Editing a minibinder against the Cor protein

The target was the Cor protein from Enterobacterales.

Target sequence: MKMINAAAVVLVSLMASGCASNTPPLCYNEAVVMKNRVSVPVFGIRKPVSTTEYLSGGSFGYQWVERSAFTDTSACDRLPVTE

Starting minibinder sequence: PSAFEESEKILSELIERLAEKDPVEAFFIYIEYQRIKKKKDKDQIEKLRKLIILILELLEQSN

Structure prediction before any mutation:
């Protein structure tokens, strides 16, 4: 009977479909906006010239943001450049 | 007050309101606002007004 083989194919298909959509953040930076503390999820780290930039995620997508925009980058600074 | 100063006041109030609902979105708009201020290019008022419209749309969709 091939029911075990069919279940394996379905499981692989579901994992492949899931892998394309959602990446967890690498780390979080802290910022302050109008006296509010904000924990900003970071999905990439680069140093295009001499300053570090963080690929920051929000509801409308991702944006590279310079280090000076954050008040605490220590959690992300422990990680290597990703791009 | 000038048109730029009036737009800044409106934008600041809206950023505070957005920060209560979607802090990361508010952070991105605040960053863009700061970049507009530093550049001081000739269409800076238009750019601020576009941010105001964006926040109003985001706040409306959150209701």
């Amino acid at each position: 009977m091939k029911m075990i083989n069919a279940a394996a194919v379905v499981l692989v298909s579901l994992m492949a479909s899931g892998c394309a959509s959602n990446t967890p953040p690498l780390c979080y930076n802290e910022a302050v906006v109008m006296k509010n503390r904000v924990s900003v999820p970071v999905f990439g780290i680069r140093k295009p010239v001499s300053t570090t930039e963080y690929l920051s995620g929000g509801s409308f997508g991702y944006q590279w943001v310079e280090r000076s925009a954050f008040t605490d980058t220590s959690a992300c600074d422990r990680l290597p450049v990703t791009e | 007050p000038s048109a730029f100063e009036e737009s800044e006041k409106i934008l600041s109030e809206l950023i505070e309101r957005l920060a209560e609902k979607d802090p990361v979105e508010a952070f991105f708009i605040y960053i863009e606002y700061q970049r507009i201020k530093k550049k001081k290019d000739k269409d800076q008022i238009e750019k601020l007004r576009k941010l105001i419209i964006l926040i109003l749309e985001l706040l409306e969709q959150s209701n």

Every structure here was computed, and every binding outcome was inferred from those structures rather than measured.

The first variant, V24I+D43N+Q61E, was predicted to be tolerated, with no advantage over its parent, the starting design. On the binder's second helix, the larger I24 traded contact with target P41 for neighbouring V40. Positions 43 and 61 had no lasting target contact before or after. Edits were carried forward only when they improved on the parent, the best design so far, so these were dropped.

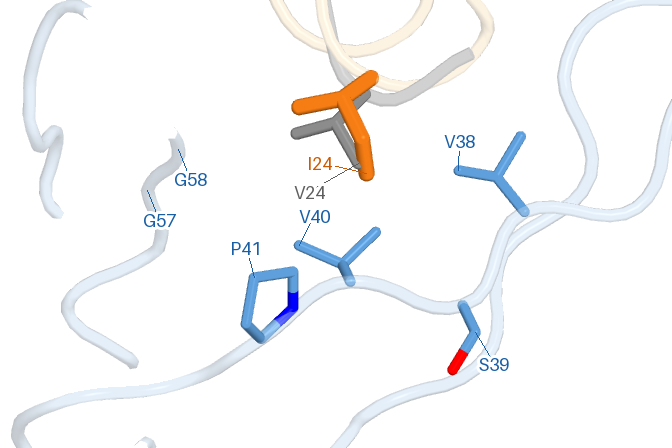
V24I is shown near target V40 and P41, with the old side chain gray, the new one orange and target residues blue. The close-ups each come from a single predicted structure, whose polar contacts are dashed; the text counts only contacts that most of the models share.

With A19K+P23V+F27L, predicted affinity decreased sharply. In the parent, binder F27 lay against a hydrophobic patch of target A31, V33, V40, V65, A69 and F70, while P23 met target V38 and A19 grazed target N36. The variant could not be placed reliably. Leucine may have covered the patch less well than a phenyl ring, though the other edits could have contributed.

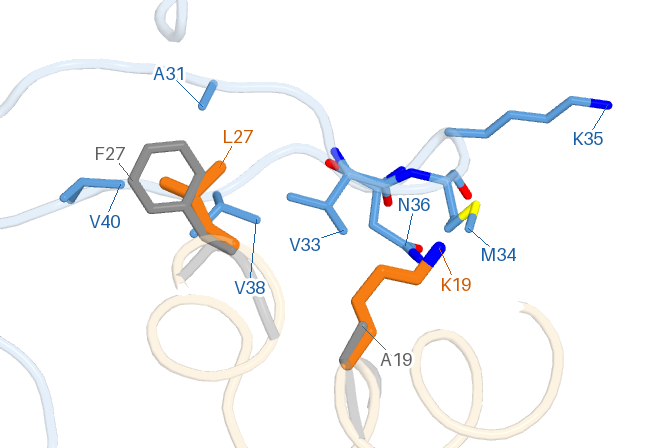
F27L and A19K are laid onto the parent's pose near target A31, V33, N36 and V40.

I15L+Y30F left predicted affinity about the same. Binder L15, on the first helix, kept target M34 and added V33, and F30 touched both, as the tyrosine had. Binder V24 lost target P41. The tyrosine's hydroxyl appeared dispensable beside these nonpolar side chains.

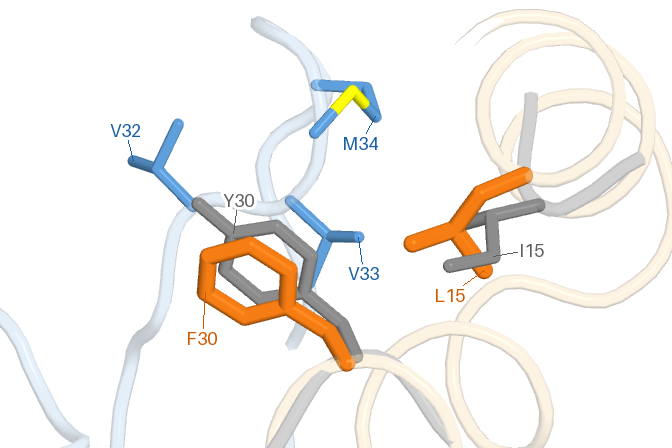
Y30F and I15L are shown with target V32, V33 and M34.

D22N+V24S+F27W was predicted to impair binding. The parent's D22 had hydrogen-bonded to target S59, and its V24 and F27 had made nonpolar contacts, but no trustworthy pose emerged for their replacements. Tryptophan may have been the wrong shape for the hydrophobic patch, or serine too small and polar beside target P41.

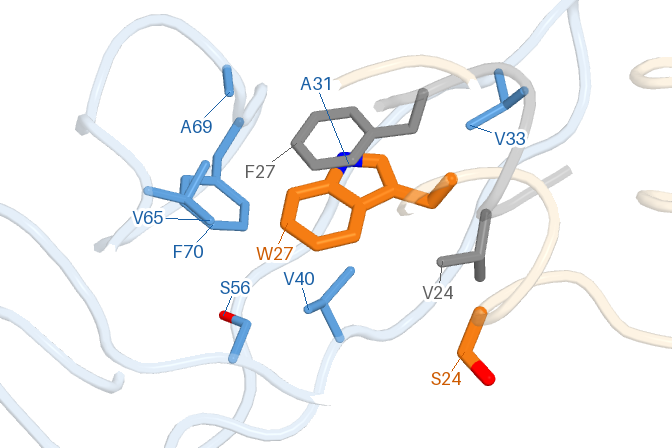
F27W and V24S are shown with target V33, V40, S56, V65 and F70.

E16V+A19H+F27I was predicted to be severely damaging. Binder E16 had rested on target M34 and A19 near target N36, and the new contacts were uncertain. Leucine, tryptophan and isoleucine at binder position 27 had now each accompanied a decline, suggesting that phenylalanine's flat ring suited this patch particularly well, although it was never changed alone.

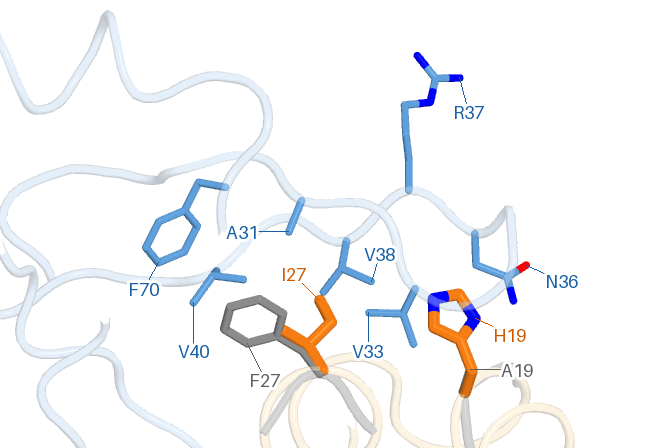
F27I and A19H are laid onto the parent's pose near target V33, N36, V40 and F70.

Predicted affinity held steady with E16R+E25I+I31V. Binder position 16 stayed against target M34 despite its reversed charge. I25 kept contact with target F60 but lost the glutamate's hydrogen bond to the backbone of target S59. Where I31 had rested on target A69, the shorter valine only brushed A69 and V65. Neither the hydrogen bond nor that close fit seemed essential.

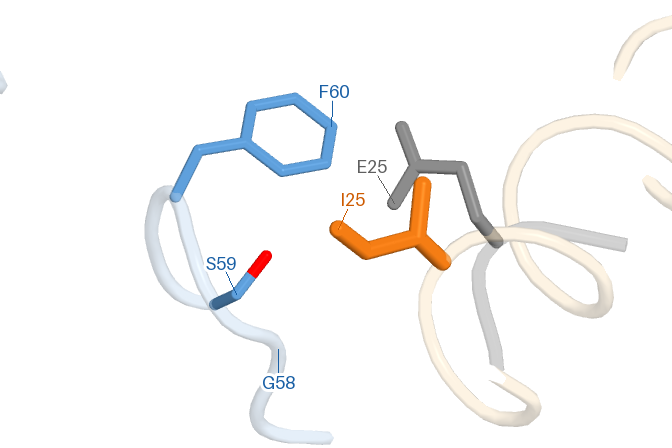
E25I is shown beside target G58, S59 and F60.

For I15M+R35F, predicted affinity decreased. Binder M15 still met target M34, but F35 found no stable partner, whereas arginine had formed a hydrogen bond to target Q63 and a salt bridge to target E66. The binder shifted, and its V24 left target P41. A large nonpolar ring may have been a poor match for that polar site, though a cost from I15M could not be excluded.

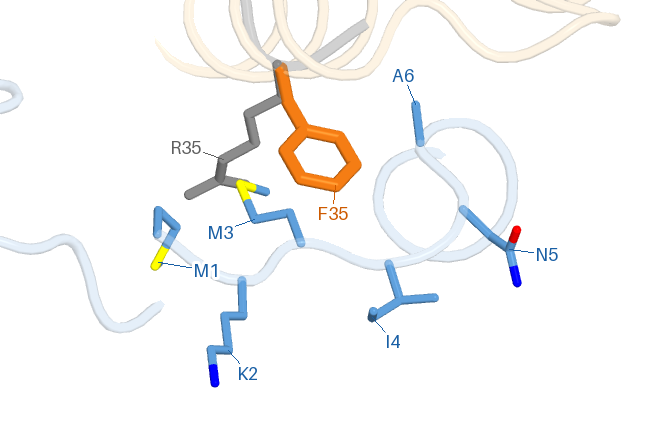
R35F is shown with target residues M1 through A6, with the parent laid onto the new pose.

E25S+R35S was predicted to be tolerated. Binder S25 lost the hydrogen bond to target S59 and only skimmed F60, while S35 gave up the arginine's bonds to target Q63 and E66. Losing those bonds was therefore probably not enough to explain the previous variant's decline. An attractive-looking salt bridge can contribute little, because forming it costs both charges some of their surrounding water.

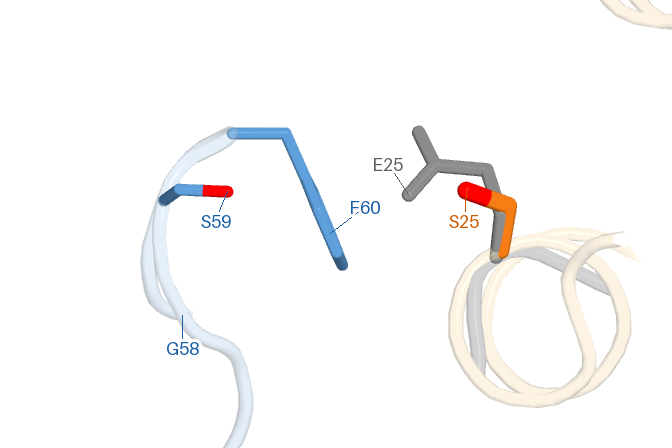
E25S is shown beside target G58, S59 and F60.

V24T+Y30R+I31L was predicted to be damaging. In the parent, these positions had touched target P41, the V33 and M34 pair, and A69, respectively. The variant's placement was too uncertain to compare contacts. Putting a hydroxyl at 24 and a charge at 30 against nonpolar surfaces was a plausible cause, but no single edit could be blamed.

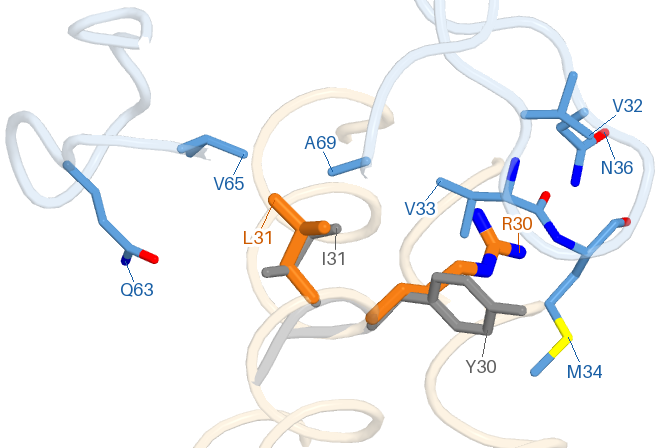
I31L and Y30R are laid onto the parent's pose near target V33, M34, V65 and A69.

E16Q+A19S made little difference to predicted binding. Binder Q16 remained on target M34, and S19 turned alanine's glancing contact with target N36 into a hydrogen bond, while V24 lost target P41. The new bond brought no evident net benefit, perhaps because water could satisfy the same groups.

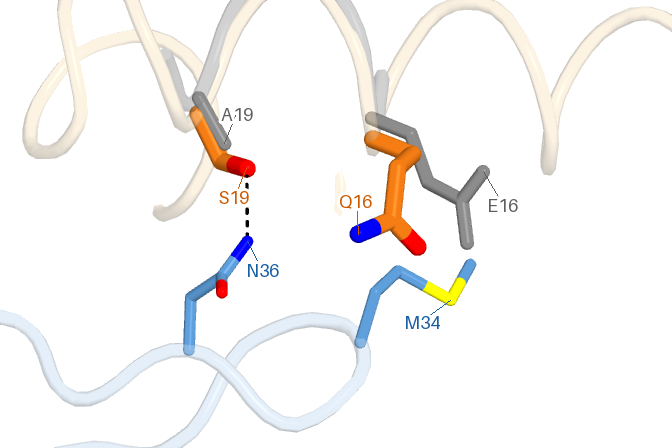
E16Q and A19S are shown with target M34 and N36.

V24M+F28W was predicted to impair binding. Binder M24 reached target V40 as well as P41. W28 kept the phenylalanine's contacts with target S56, G57, G58 and Q63 and added F60 and Y62, but binder F27 lost target V65. The bulkier pair may have disturbed the seating of F27 even while touching more of the target.

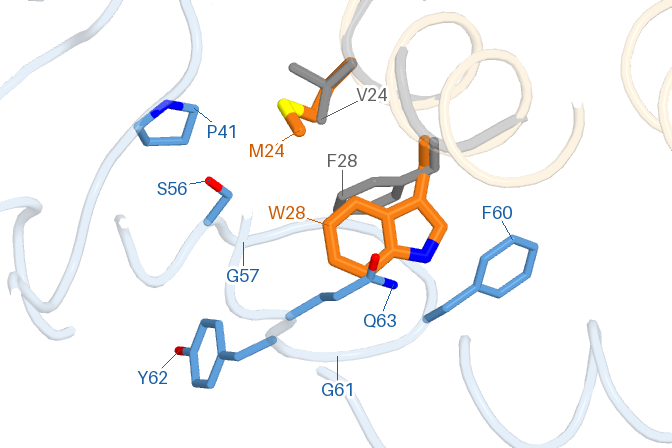
F28W and V24M are shown near target P41, S56, F60, Y62 and Q63, with the parent laid onto the new pose.

With E16W+F28I, predicted affinity was essentially unchanged. Binder W16 lay on target M34, as glutamate had. I28 retained target S56 and Q63 while letting go of G57 and G58, which suggested that position 28 did not require an aromatic ring.

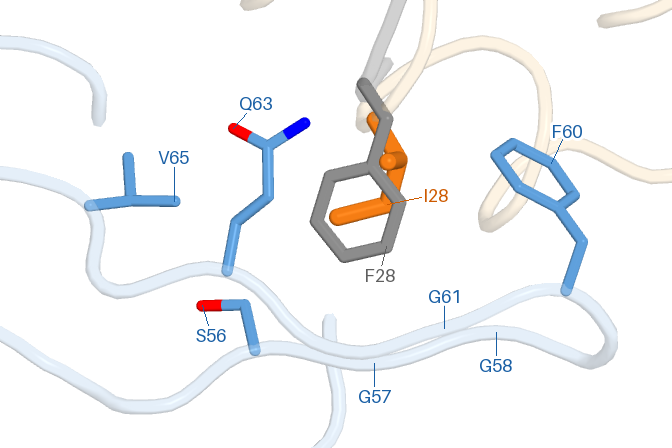
F28I is shown with target S56, G57, G58 and Q63.

A19R+D22G+I31L was predicted to be neutral. The long binder R19 reached target N36 and V38, G22 lost the hydrogen bond to target S59, and position 31 moved from target A69 to V65. The pose shifted, with binder E16 now hydrogen-bonding to target N36 and binder V24 meeting target F60. Gains may have offset losses, and the starting design remained the parent.

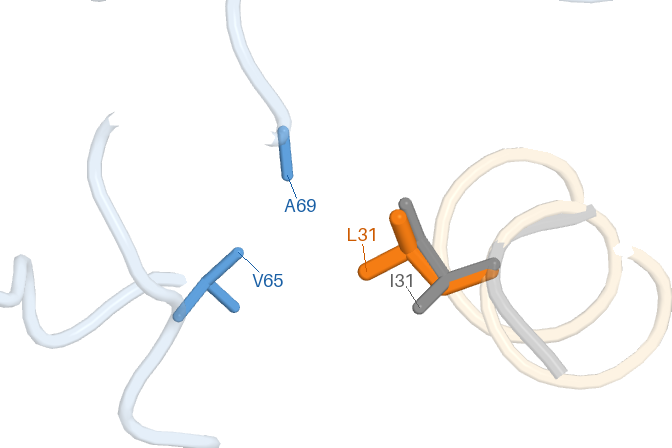
I31L is shown with target V65 and A69, with the parent laid onto the new pose.

E25H+E32R was predicted to improve binding, and this variant became the parent. Binder H25 lay against target F60 without the former hydrogen bond to S59, and R32 lightly touched target Q63, where glutamate had made no lasting contact. Binder F28 moved from target S56 and G57 to G61 and Y62 and gained a backbone hydrogen bond to Q63, while binder R35 lost its bond to that glutamine. Histidine's ring may have suited target F60, or removing two negative charges from the second helix may have helped. The credit belonged to the pair.

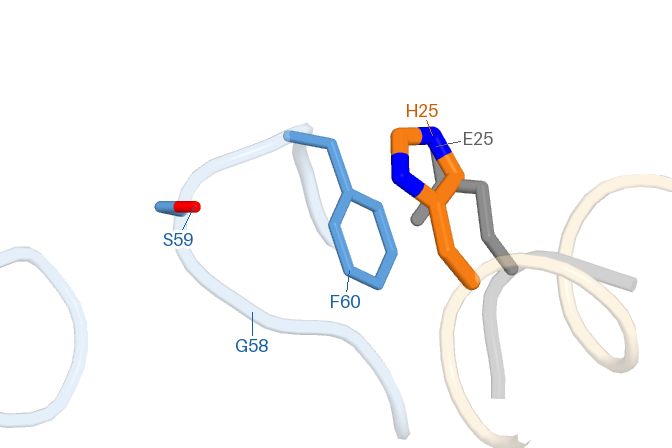
E25H is shown beside target G58, S59 and F60.

Adding I10R+F28L+S62H to this parent decreased predicted affinity. Binder L28 kept the backbone hydrogen bond to target Q63 but lay against S56 and G57 instead of the stretch from F60 to Q63. Binder H25 and R32 gained hydrogen bonds, while A19 lost target N36 and I31 lost target Q63. Binder positions 10 and 62 had no stable target contact in either design, and these mixed changes identified no clear cause.

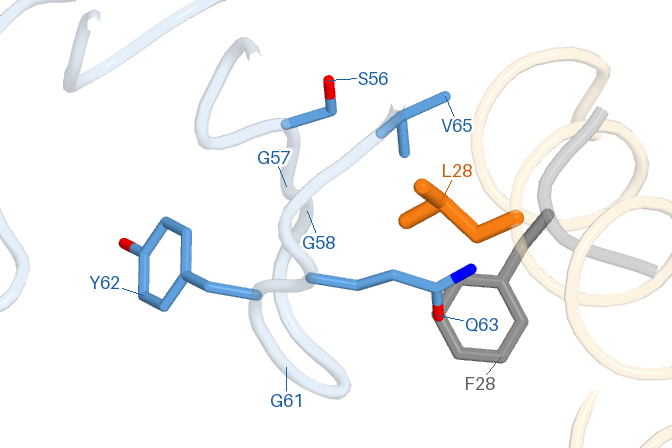
F28L is shown with target S56, G57, G61, Y62 and Q63.

A19L+F28L+K38R was predicted to be advantageous, and its edits joined E25H+E32R in the new parent. Binder L19 extended alanine's contact with target N36 to the hydrophobic V33. L28 kept target F60 and Q63 and gained S56, but lost G61, Y62 and the backbone hydrogen bond. R38 formed a salt bridge with target E66 that lysine had not made. Elsewhere, binder V24 gained target G57 and I31 lost target Q63. Since F28L had also appeared in the preceding variant, its companions evidently mattered, with the added nonpolar contact and salt bridge both plausible contributors.

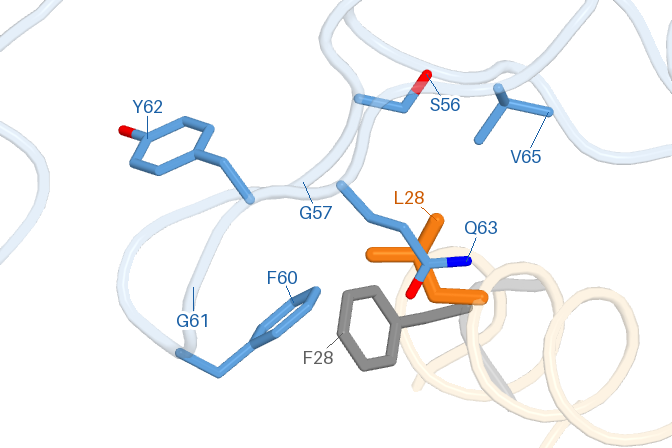
F28L is shown with target S56, F60, G61, Y62 and Q63.

E16Q+E20K+E60R was predicted to be tolerated, without improvement. Binder position 16 stayed on target M34, and positions 20 and 60 engaged the target in neither design. Making the binder more positive was thus no general route to higher predicted affinity.

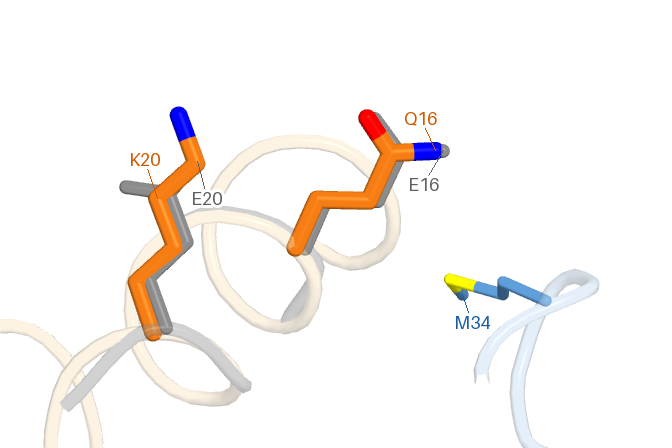
E16Q and E20K are shown with target M34.

Predicted affinity decreased with S12K+E16Q. Binder K12 pressed against target M34, which serine had only grazed, while Q16 was left with faint contact to M34 and N36. Binder H25 gained contacts along target G58 to F60, but L28 lost target F60, I31 lost target V65, and R35 lost a hydrogen bond to the backbone of target W64. Because E16Q had been tolerated in other combinations, crowding by the lysine was the likelier cause.

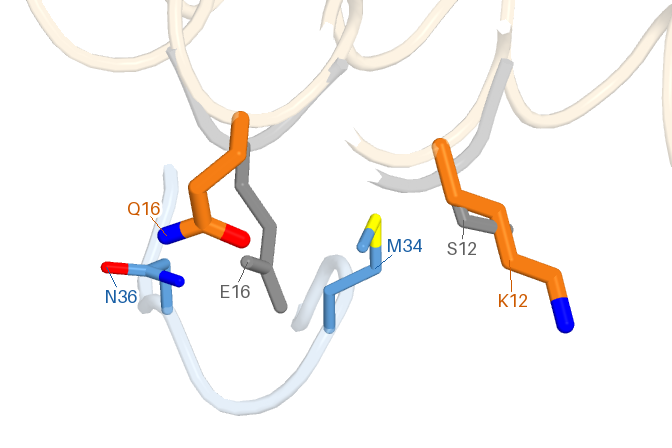
E16Q and S12K are shown with target M34 and N36.

E16Q+D43H+L54R was predicted to impair binding greatly. Binder Q16 kept target M34, and positions 43 and 54 had no stable target contact before or after. The salt bridge from binder R38 to target E66 disappeared, but that hardly explained so large a decline. One possibility was that a charge replacing leucine in the third helix disrupted the binder's own core.

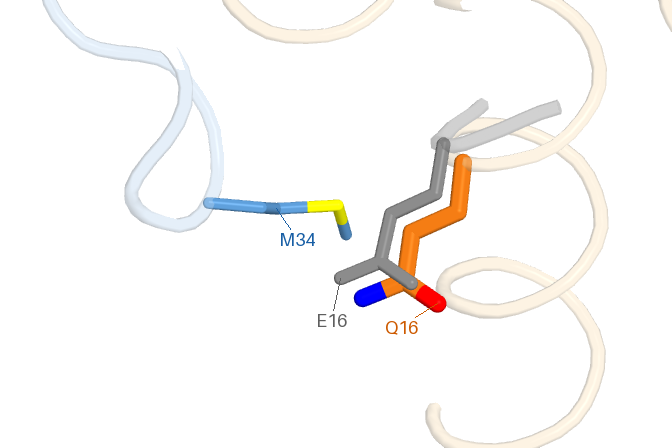
E16Q is shown beside target M34, with the parent laid onto the new pose.

The best design overall carried A19L+E25H+F28L+E32R+K38R. It had a confidently modelled interface and was predicted to bind far better than the starting design.

Final sequence: PSAFEESEKILSELIERLLEKDPVHAFLIYIRYQRIKRKKDKDQIEKLRKLIILILELLEQSN

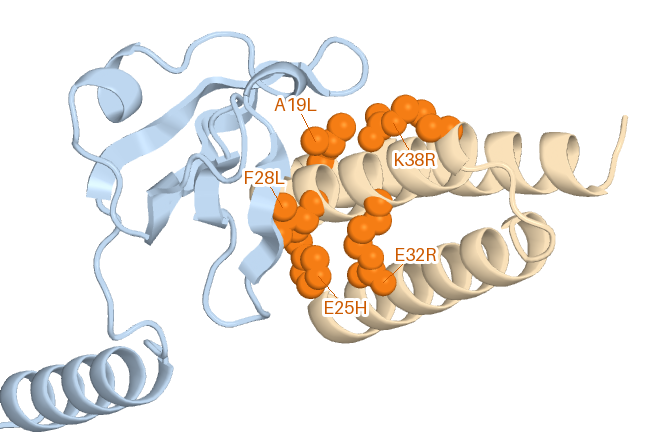
The final complex is shown with the target pale blue, the binder pale orange and the side chains that differ from the start as orange spheres.

The predictions favored a binder whose second helix laid F27 on the hydrophobic patch of target A31, V33, V40, V65 and F70. Around it, they favored isoleucine or leucine at binder position 15 and an aromatic ring at 30 beside target V33 and M34, proline at 23 on target V38, valine or isoleucine at 24 near target V40 and P41, and an aliphatic residue at 31 near target V65. Binder position 16 accepted varied side chains, and 35 accepted arginine or serine.

The predicted gains came in groups: binder H25 against target F60 together with binder R32, then leucines at 19 and 28 together with an arginine at 38 that reached target E66. The predictions argued against replacing binder F27, and against polar residues at 24, a charge at 30, added bulk at both 24 and 28, phenylalanine at 35, lysine at 12 and arginine at 54. Each of these cautions rested on edits made in combination, with the most consistent evidence favoring phenylalanine at 27.